Scientist: The target is bacterial phosphoribosylaminoimidazole-succinocarboxamide synthase: MAPNHGALLYEGKAKRVYYTDNSDEFLVHFKNDATAFNAKKHAQLEGKGSLNCEISTEIFKLLERNGIATHFLNLEDDCWMLVQRVDVIPIEIVIRNIASGSLCKQTPIAPGTELSRPLMDLYLKDDVLEDPLLTEERIDLLNLLSSSQRKEIQRLSLRVNDCLKEFMKGLDLLLVDFKLEMGFNGSGQLLIADEISPDSCRIWDLKTNDQDDRILDKDRFRKDLGGVLEGYSEILRRIKAFNS

The starting minibinder is: SKTKAAKLGLLRYRMRMRVKEIEHLYEIYISLVESGKFTPEQIKEMKAVLRLIRNVIKRLIRLIRQYQAVAAQ

The predicted pose of the binder on its target:
């Protein structure tokens, strides 16, 4: 049942964000839309929104229990999340543990190669430029972050990675890589924002060696492997069984 | 200093985001006015949007004051 919400703040490919009666809070609606390749591939997957919303809820609660602040306030319904207002930093953060995706398209590293240490890639959030990769010197040129802010973001991202890797391993899941967004609340505190879900992570099942069957995340949609919602549902099932 | 410049840069970014937010809310308000219906429900929506605009303006003023404080250091 949809909670009472105010005007629409914005609509993205997978989510709608609404005002509430509290100016410090927004309501996020997780849609059933699946998109890939700059929205060139699109489908409606009944139940996807609720799966991502519930998975993100459990992951935000995990991070909070481990002393990592997030924008999460409450799960209002299985596809509606109440969050703190944040000013999102115009940078997407990708932490990689195993080579996949764009890393393998942009380097000679073979897919599936375990990295000796986590790799942090930063991308400028710019739809016109299609989120180009940032270097330290370009971050400086654009005045996006100070050196100390960049180091703080890196330290926080690596803490999130350590927490998620251990949690996923306990569920017989391998965390391959994931995307983070961060923002500042009204008091200037840095918070994890957006979502952490099978739409924003690559997650492989450790219970199988089959290279297609192990994929439980949005790569099933990108690669036309079928079973997208079954993969997402299995992740949620393991999370709920662990937390019970 | 580089730290001061970074703080001011971030504050300017946040101020620009508040201006964009005000522009967005204004477009919603104008859309309601241009519909010309003015039902009790629509007037309620118009009042709610005006309250949101007021709140975002207050946030912008606070950011400007923070900017002034950092710049004066």
């Amino acid at each position: 049942m949809a909670p009472n919400h105010g005007a629409l703040l914005y609509e993205g490919k997978a989510k709608r964000v609404y005002y509430t009666d509290n100016s410090d809070e927004f309501l996020v609606h997780f849609k059933n839309d699946a998109t890939a390749f700059n929205a060139k591939k699109h489908a409606q997957l009944e139940g996807k929104g609720s799966l991502n919303c519930e998975i993100s809820t459990e992951i935000f609660k995990l991070l909070e229990r481990n002393g990592i602040a997030t924008h999460f306030l409450n799960l209002e319904d299985d596809c509606w999340m109440l969050v703190q207002r944040v000013d999102v930093i115009p940078i997407e953060i990708v932490i990689r543990n195993i080579a996949s995706g764009s890393l393998c398209k942009q380097t000679p590293i073979a897919p599936g190669t375990e990295l000796s240490r986590p790799l942090m890639d930063l991308y400028l959030k710019d739809d016109v430029l299609e989120d180009p990769l940032l270097t330290e010197e370009r971050i400086d040129l654009l005045n996006l972050l100070s050196s100390s802010q960049r180091k703080e973001i890196q330290r926080l991202s690596l803490r999130v990675n350590d927490c998620l890797k251990e949690f996923m391993k306990g569920l017989d899941l391998l965390l391959v890589d994931f995307k983070l967004e961060m923002g500042f609340n009204g008091s200037g505190q840095l918070l994890i924002a957006d979502e952490i879900s099978p739409d924003s992570c690559r997650i492989w099942d450790l219970k199988t060696n089959d290279q297609d069957d192990r994929i439980l995340d949005k790569d099933r949609f990108r690669k036309d492997l079928g079973g997208v919602l079954e993969g997402y549902s299995e992740i949620l099932r393991r999370i709920k069984a662990f937390n019970s | 200093s580089k730290t001061k410049a970074a703080k001011l840069g971030l504050l300017r970014y946040r101020m620009r985001m508040r201006v964009k937010e005000i522009e967005h809310l204004y477009e919603i308000y104008i859309s309601l006015v241009e519909s010309g219906k003015f039902t009790p429900e629509q007037i309620k929506e118009m009042k709610a949007v005006l309250r949101l605009i007021r709140n975002v303006i207050k946030r912008l003023i606070r950011l400007i004051r923070q900017y002034q404080a950092v710049a004066a250091q």

Colleague: All structures and binding outcomes here are computed predictions, not measurements.

Scientist: How does the binder mutant L25->F fare against the starting design?

Colleague: It is predicted to fare far worse. L25, on the binder's first helix, rests against the target's Y19, and with phenylalanine no reliable complex emerges. The larger, rigid ring may not fit there. The start remains the working design.

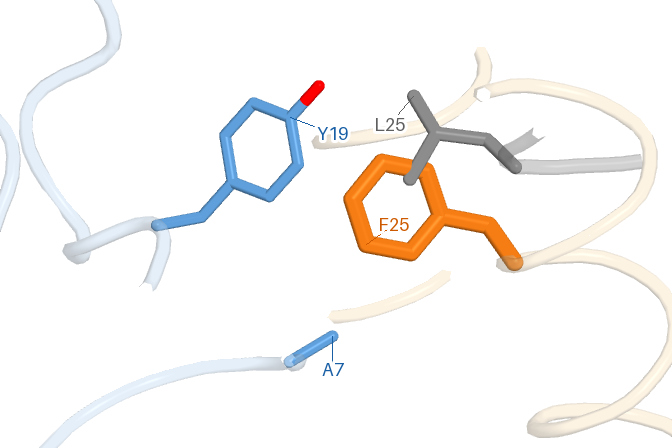
L25->F beside target A7 and Y19, with the old side chain gray, the new one orange and target residues blue. Each close-up shows one of several predicted models, with close polar atoms joined by dashes; the text goes by what most predictions agree on, which may be fewer bonds.

Scientist: Does N55->V, on the second helix, damage binding?

Colleague: It doesn't; predicted binding is about the same. Asparagine lies against the target's S23, while valine only grazes it, so that contact seems to contribute little. We keep N55.

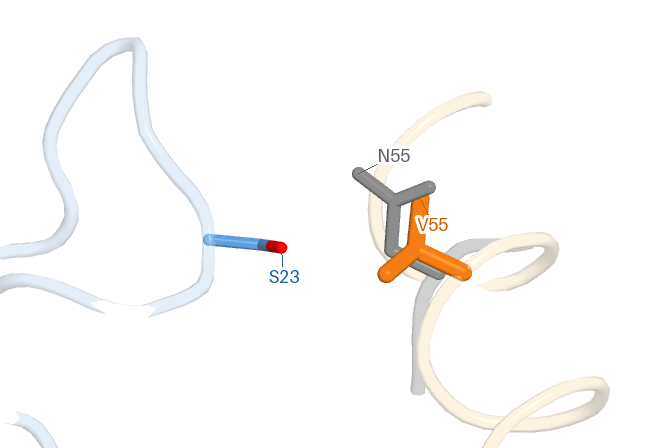
N55->V beside target S23.

Scientist: Is the interaction likely to be reinforced by E21->Y?

Colleague: No, likely undermined, and severely. E21, on the first helix, touches the target's L9 and Y19, hydrogen-bonds to Y19 and forms a salt bridge with R85. The mutant has no convincing bound arrangement, perhaps because tyrosine removes the charge and adds bulk.

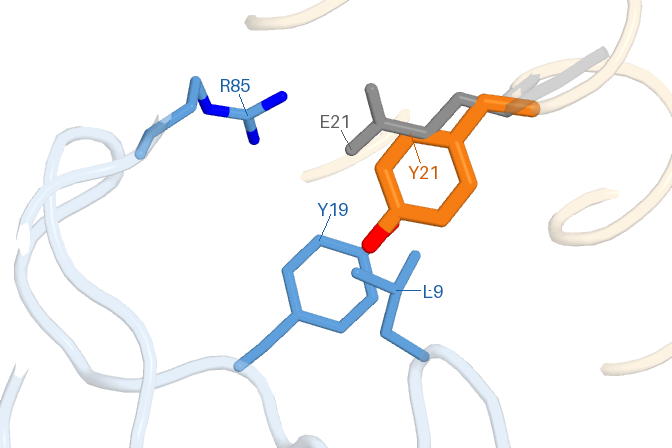
E21->Y laid onto the earlier design's pose, with target L9, Y19 and R85.

Scientist: Is A6->S likely to strengthen binding?

Colleague: No, it probably weakens it. A6, early in the first helix, sits against the target's S146. Serine hardly reaches that residue and gains no hydrogen bond to the target, so its hydroxyl may take up room without giving anything back.

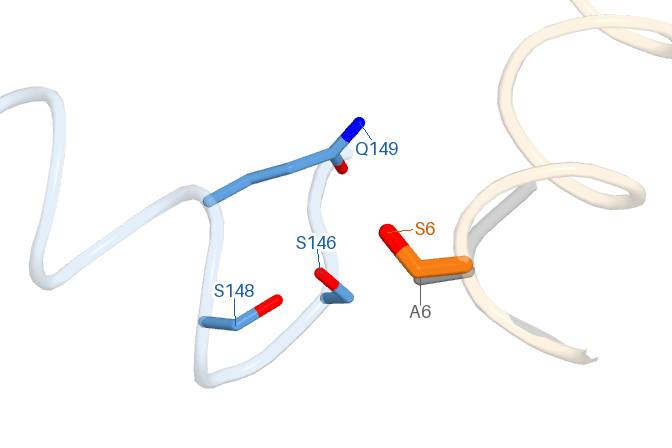
A6->S with the old binder laid onto the new pose, near target S146, S148 and Q149.

Scientist: Does L52->I cost us anything?

Colleague: Yes, much of the predicted binding is lost. Both side chains reach from the second helix to the target's Y19, so the contacts don't explain it. Isoleucine branches closer to the backbone, which might suit this helical site less well.

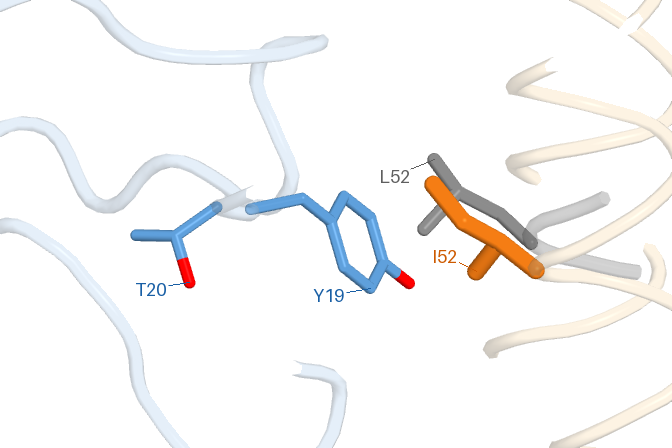
L52->I beside target Y19 and T20.

Scientist: Suppose we introduce L52->G. Is binding predicted to drop?

Colleague: Yes, it's predicted to drop sharply, and the binder can't be placed with confidence. Glycine removes the side chain that meets the target's Y19 and may loosen the helix. Together with the isoleucine result, this suggests that leucine's particular shape matters.

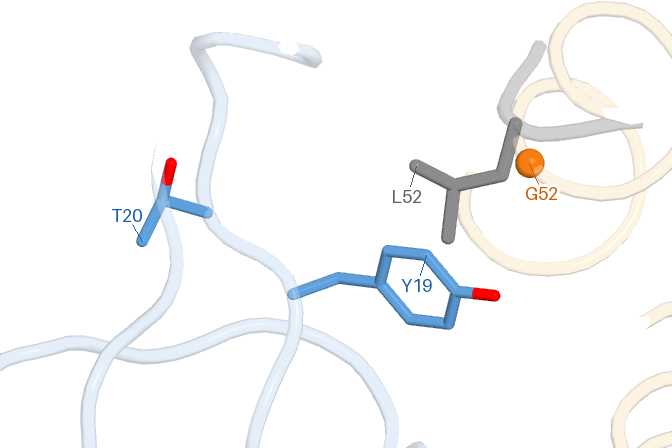
L52->G beside target Y19 and T20.

Scientist: How does A6->G compare with the working design?

Colleague: It fares far better in the predictions and becomes the working design. Alanine's contact with the target's S146 gives way to light touches along N143, L144, L145, S146 and Q149, and binder R14 gains contact with target F184. Losing the methyl group may let the helix settle better against this loop.

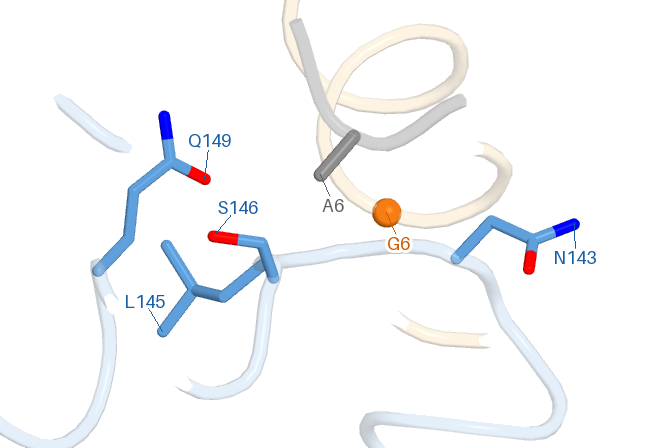
A6->G among target N143, L145, S146 and Q149.

Scientist: Would R18->E damage binding?

Colleague: It would; predicted binding suffers badly, with no dependable pose. R18, on the first helix, forms a salt bridge with the target's D87 but also sits near its positive R85. Reversing the charge could relieve that repulsion, yet pairing with D87 apparently matters more.

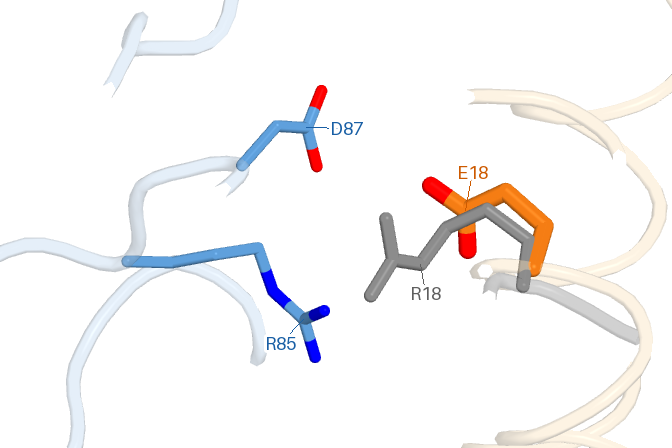
R18->E beside target R85 and D87.

Scientist: Is L63->I likely to reinforce the interaction?

Colleague: No, it likely leaves it as is. Either side chain on the second helix only brushes the target's D87, so branching probably matters little at this edge of the interface. L63 stays.

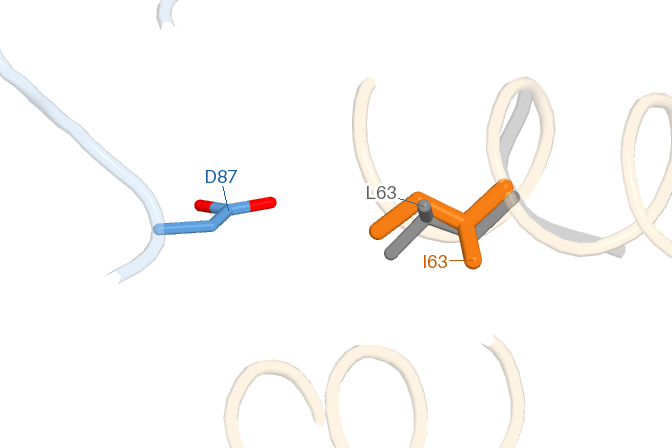
L63->I near target D87.

Scientist: Is G6->Y likely to strengthen binding?

Colleague: No, it probably weakens it greatly. Where glycine touches lightly, tyrosine presses on the target's N143, L145 and S146. Binder Y13 gains a hydrogen bond to the backbone of target V88, but binder R14 loses target F184. As alanine and serine also trail glycine, a side chain here may push the helix out of place.

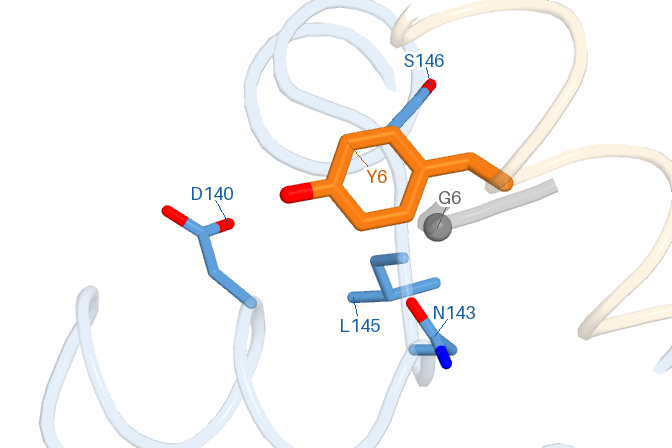
G6->Y among target D140, N143, L145 and S146.

Scientist: Does G9->N cost any binding?

Colleague: Yes, the predicted loss is large. G9, on the first helix, skims the target's N143, whereas asparagine leans on it and hydrogen-bonds to its backbone. Binder T3 gains contact with target S146, but binder R14 again leaves target F184. The added contacts may come at the expense of the overall fit.

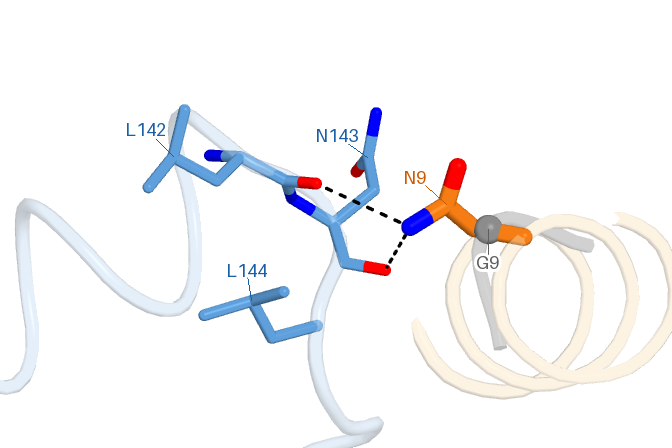
G9->N beside target L142, N143 and L144.

Scientist: Assume R14->A is introduced. Is binding predicted to drop?

Colleague: No, it's predicted to stay level. Alanine still touches the target's D87 but gives up the salt bridge and the F184 contact. New contacts, binder K7 with target S146 and binder L10 with target I89, may compensate. We keep R14, though its contact with F184 appears dispensable.

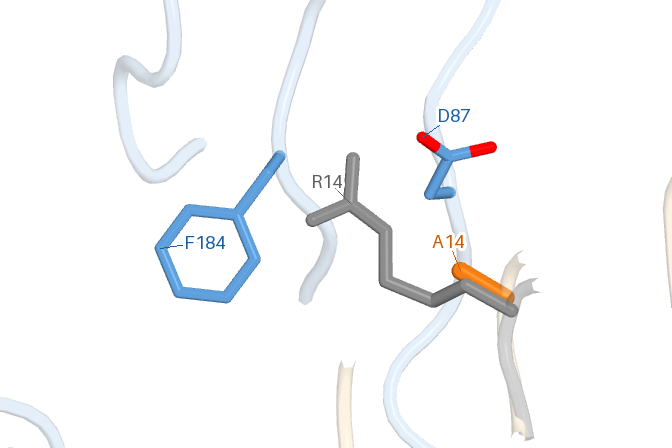
R14->A beside target D87 and F184.

Scientist: How does the N55->D mutant fare?

Colleague: It's predicted to fare better, and joins G6 in the working design. Aspartate keeps the contact with the target's S23 and adds a hydrogen bond, while binder L52 now reaches S23 too. A carboxylate is a good partner for a serine hydroxyl, which may explain its edge over asparagine and valine, neither of which makes that bond.

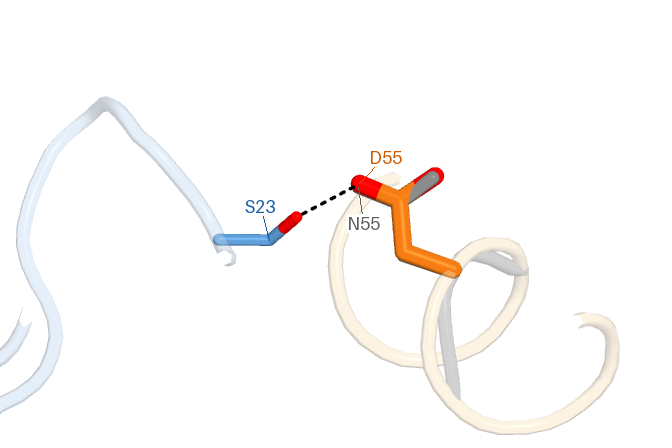
N55->D beside target S23.

Scientist: Does Y13->D damage binding?

Colleague: It does; modelled binding suffers greatly. Y13, on the first helix, lies against the target's P90, while aspartate scarcely reaches P90 or L144. Binder R14 trades target F184 for a hydrogen bond to the N185 backbone, binder M17 meets target D87, and binder L52 loses target S23. A short, charged group is probably a poor replacement for an aromatic ring against proline.

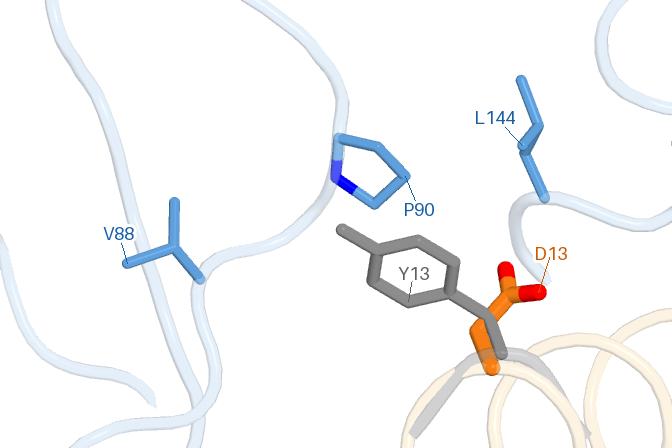
Y13->D near target V88, P90 and L144.

Scientist: Is the interaction likely to be reinforced by T3->E?

Colleague: Yes, likely reinforced, so the working design takes this substitution. Threonine, near the binder's N-terminus, only grazes the target's S146. Glutamate contacts and hydrogen-bonds to S146 and S148, and also bonds to the backbone of S147 and S148. Its longer reach probably brings the carboxylate to where the target's loop turns into a helix, a setting that often suits negative charge.

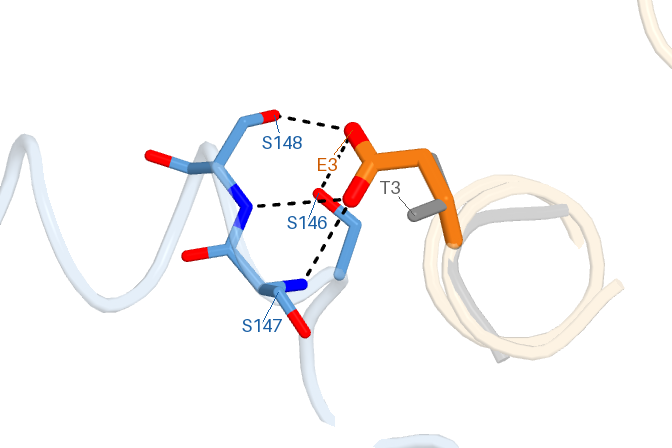
T3->E beside target S146, S147 and S148.

Scientist: Is E21->S likely to strengthen binding?

Colleague: No, it probably weakens it severely, leaving no trustworthy pose. Serine is uncharged and likely too short to replace glutamate's contacts with the target's L9, Y19 and R85. Since tyrosine also does poorly, the site seems to need both glutamate's size and its charge. E21 stays.

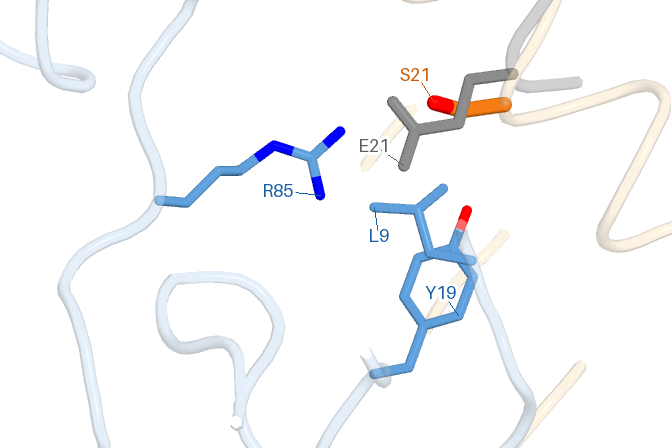
E21->S near target L9, Y19 and R85.

Scientist: Which design is best overall?

Colleague: The one with T3->E + A6->G + N55->D, predicted to bind far better than the start, with a confidently modelled interface: SKEKAGKLGLLRYRMRMRVKEIEHLYEIYISLVESGKFTPEQIKEMKAVLRLIRDVIKRLIRLIRQYQAVAAQ

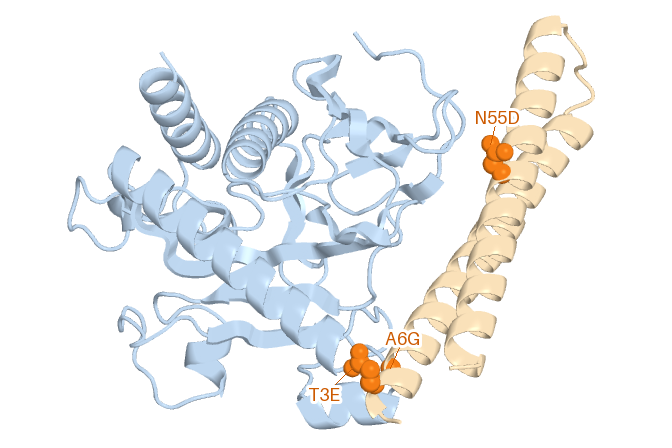
The final complex, with the target pale blue, the binder pale orange and the side chains that differ from the start as orange spheres.

Scientist: What does this target want from a binder?

Colleague: Along the first helix, the predictions favor glutamate at 3 for the target's S146 to S148, glycine at 6 and 9 beside its N143 loop, and tyrosine at 13 against its P90. They also favor arginine at 18 and glutamate at 21, paired with the target's D87 and R85 respectively. Leucines at binder positions 25 and 52 suit target Y19, and aspartate at 55 suits target S23. The binder's K2, L10, H24, I28 and R59 also make modelled contacts, but no mutant tests them. Position 14 tolerates alanine, and 63 isoleucine.

The predictions argue against adding side chains at binder positions 6 and 9, putting an acid at 13 or 18, swapping E21 for tyrosine or serine, and reshaping the leucines at 25 and 52. As G6->Y and G9->N show, extra contacts alone don't ensure better predicted binding.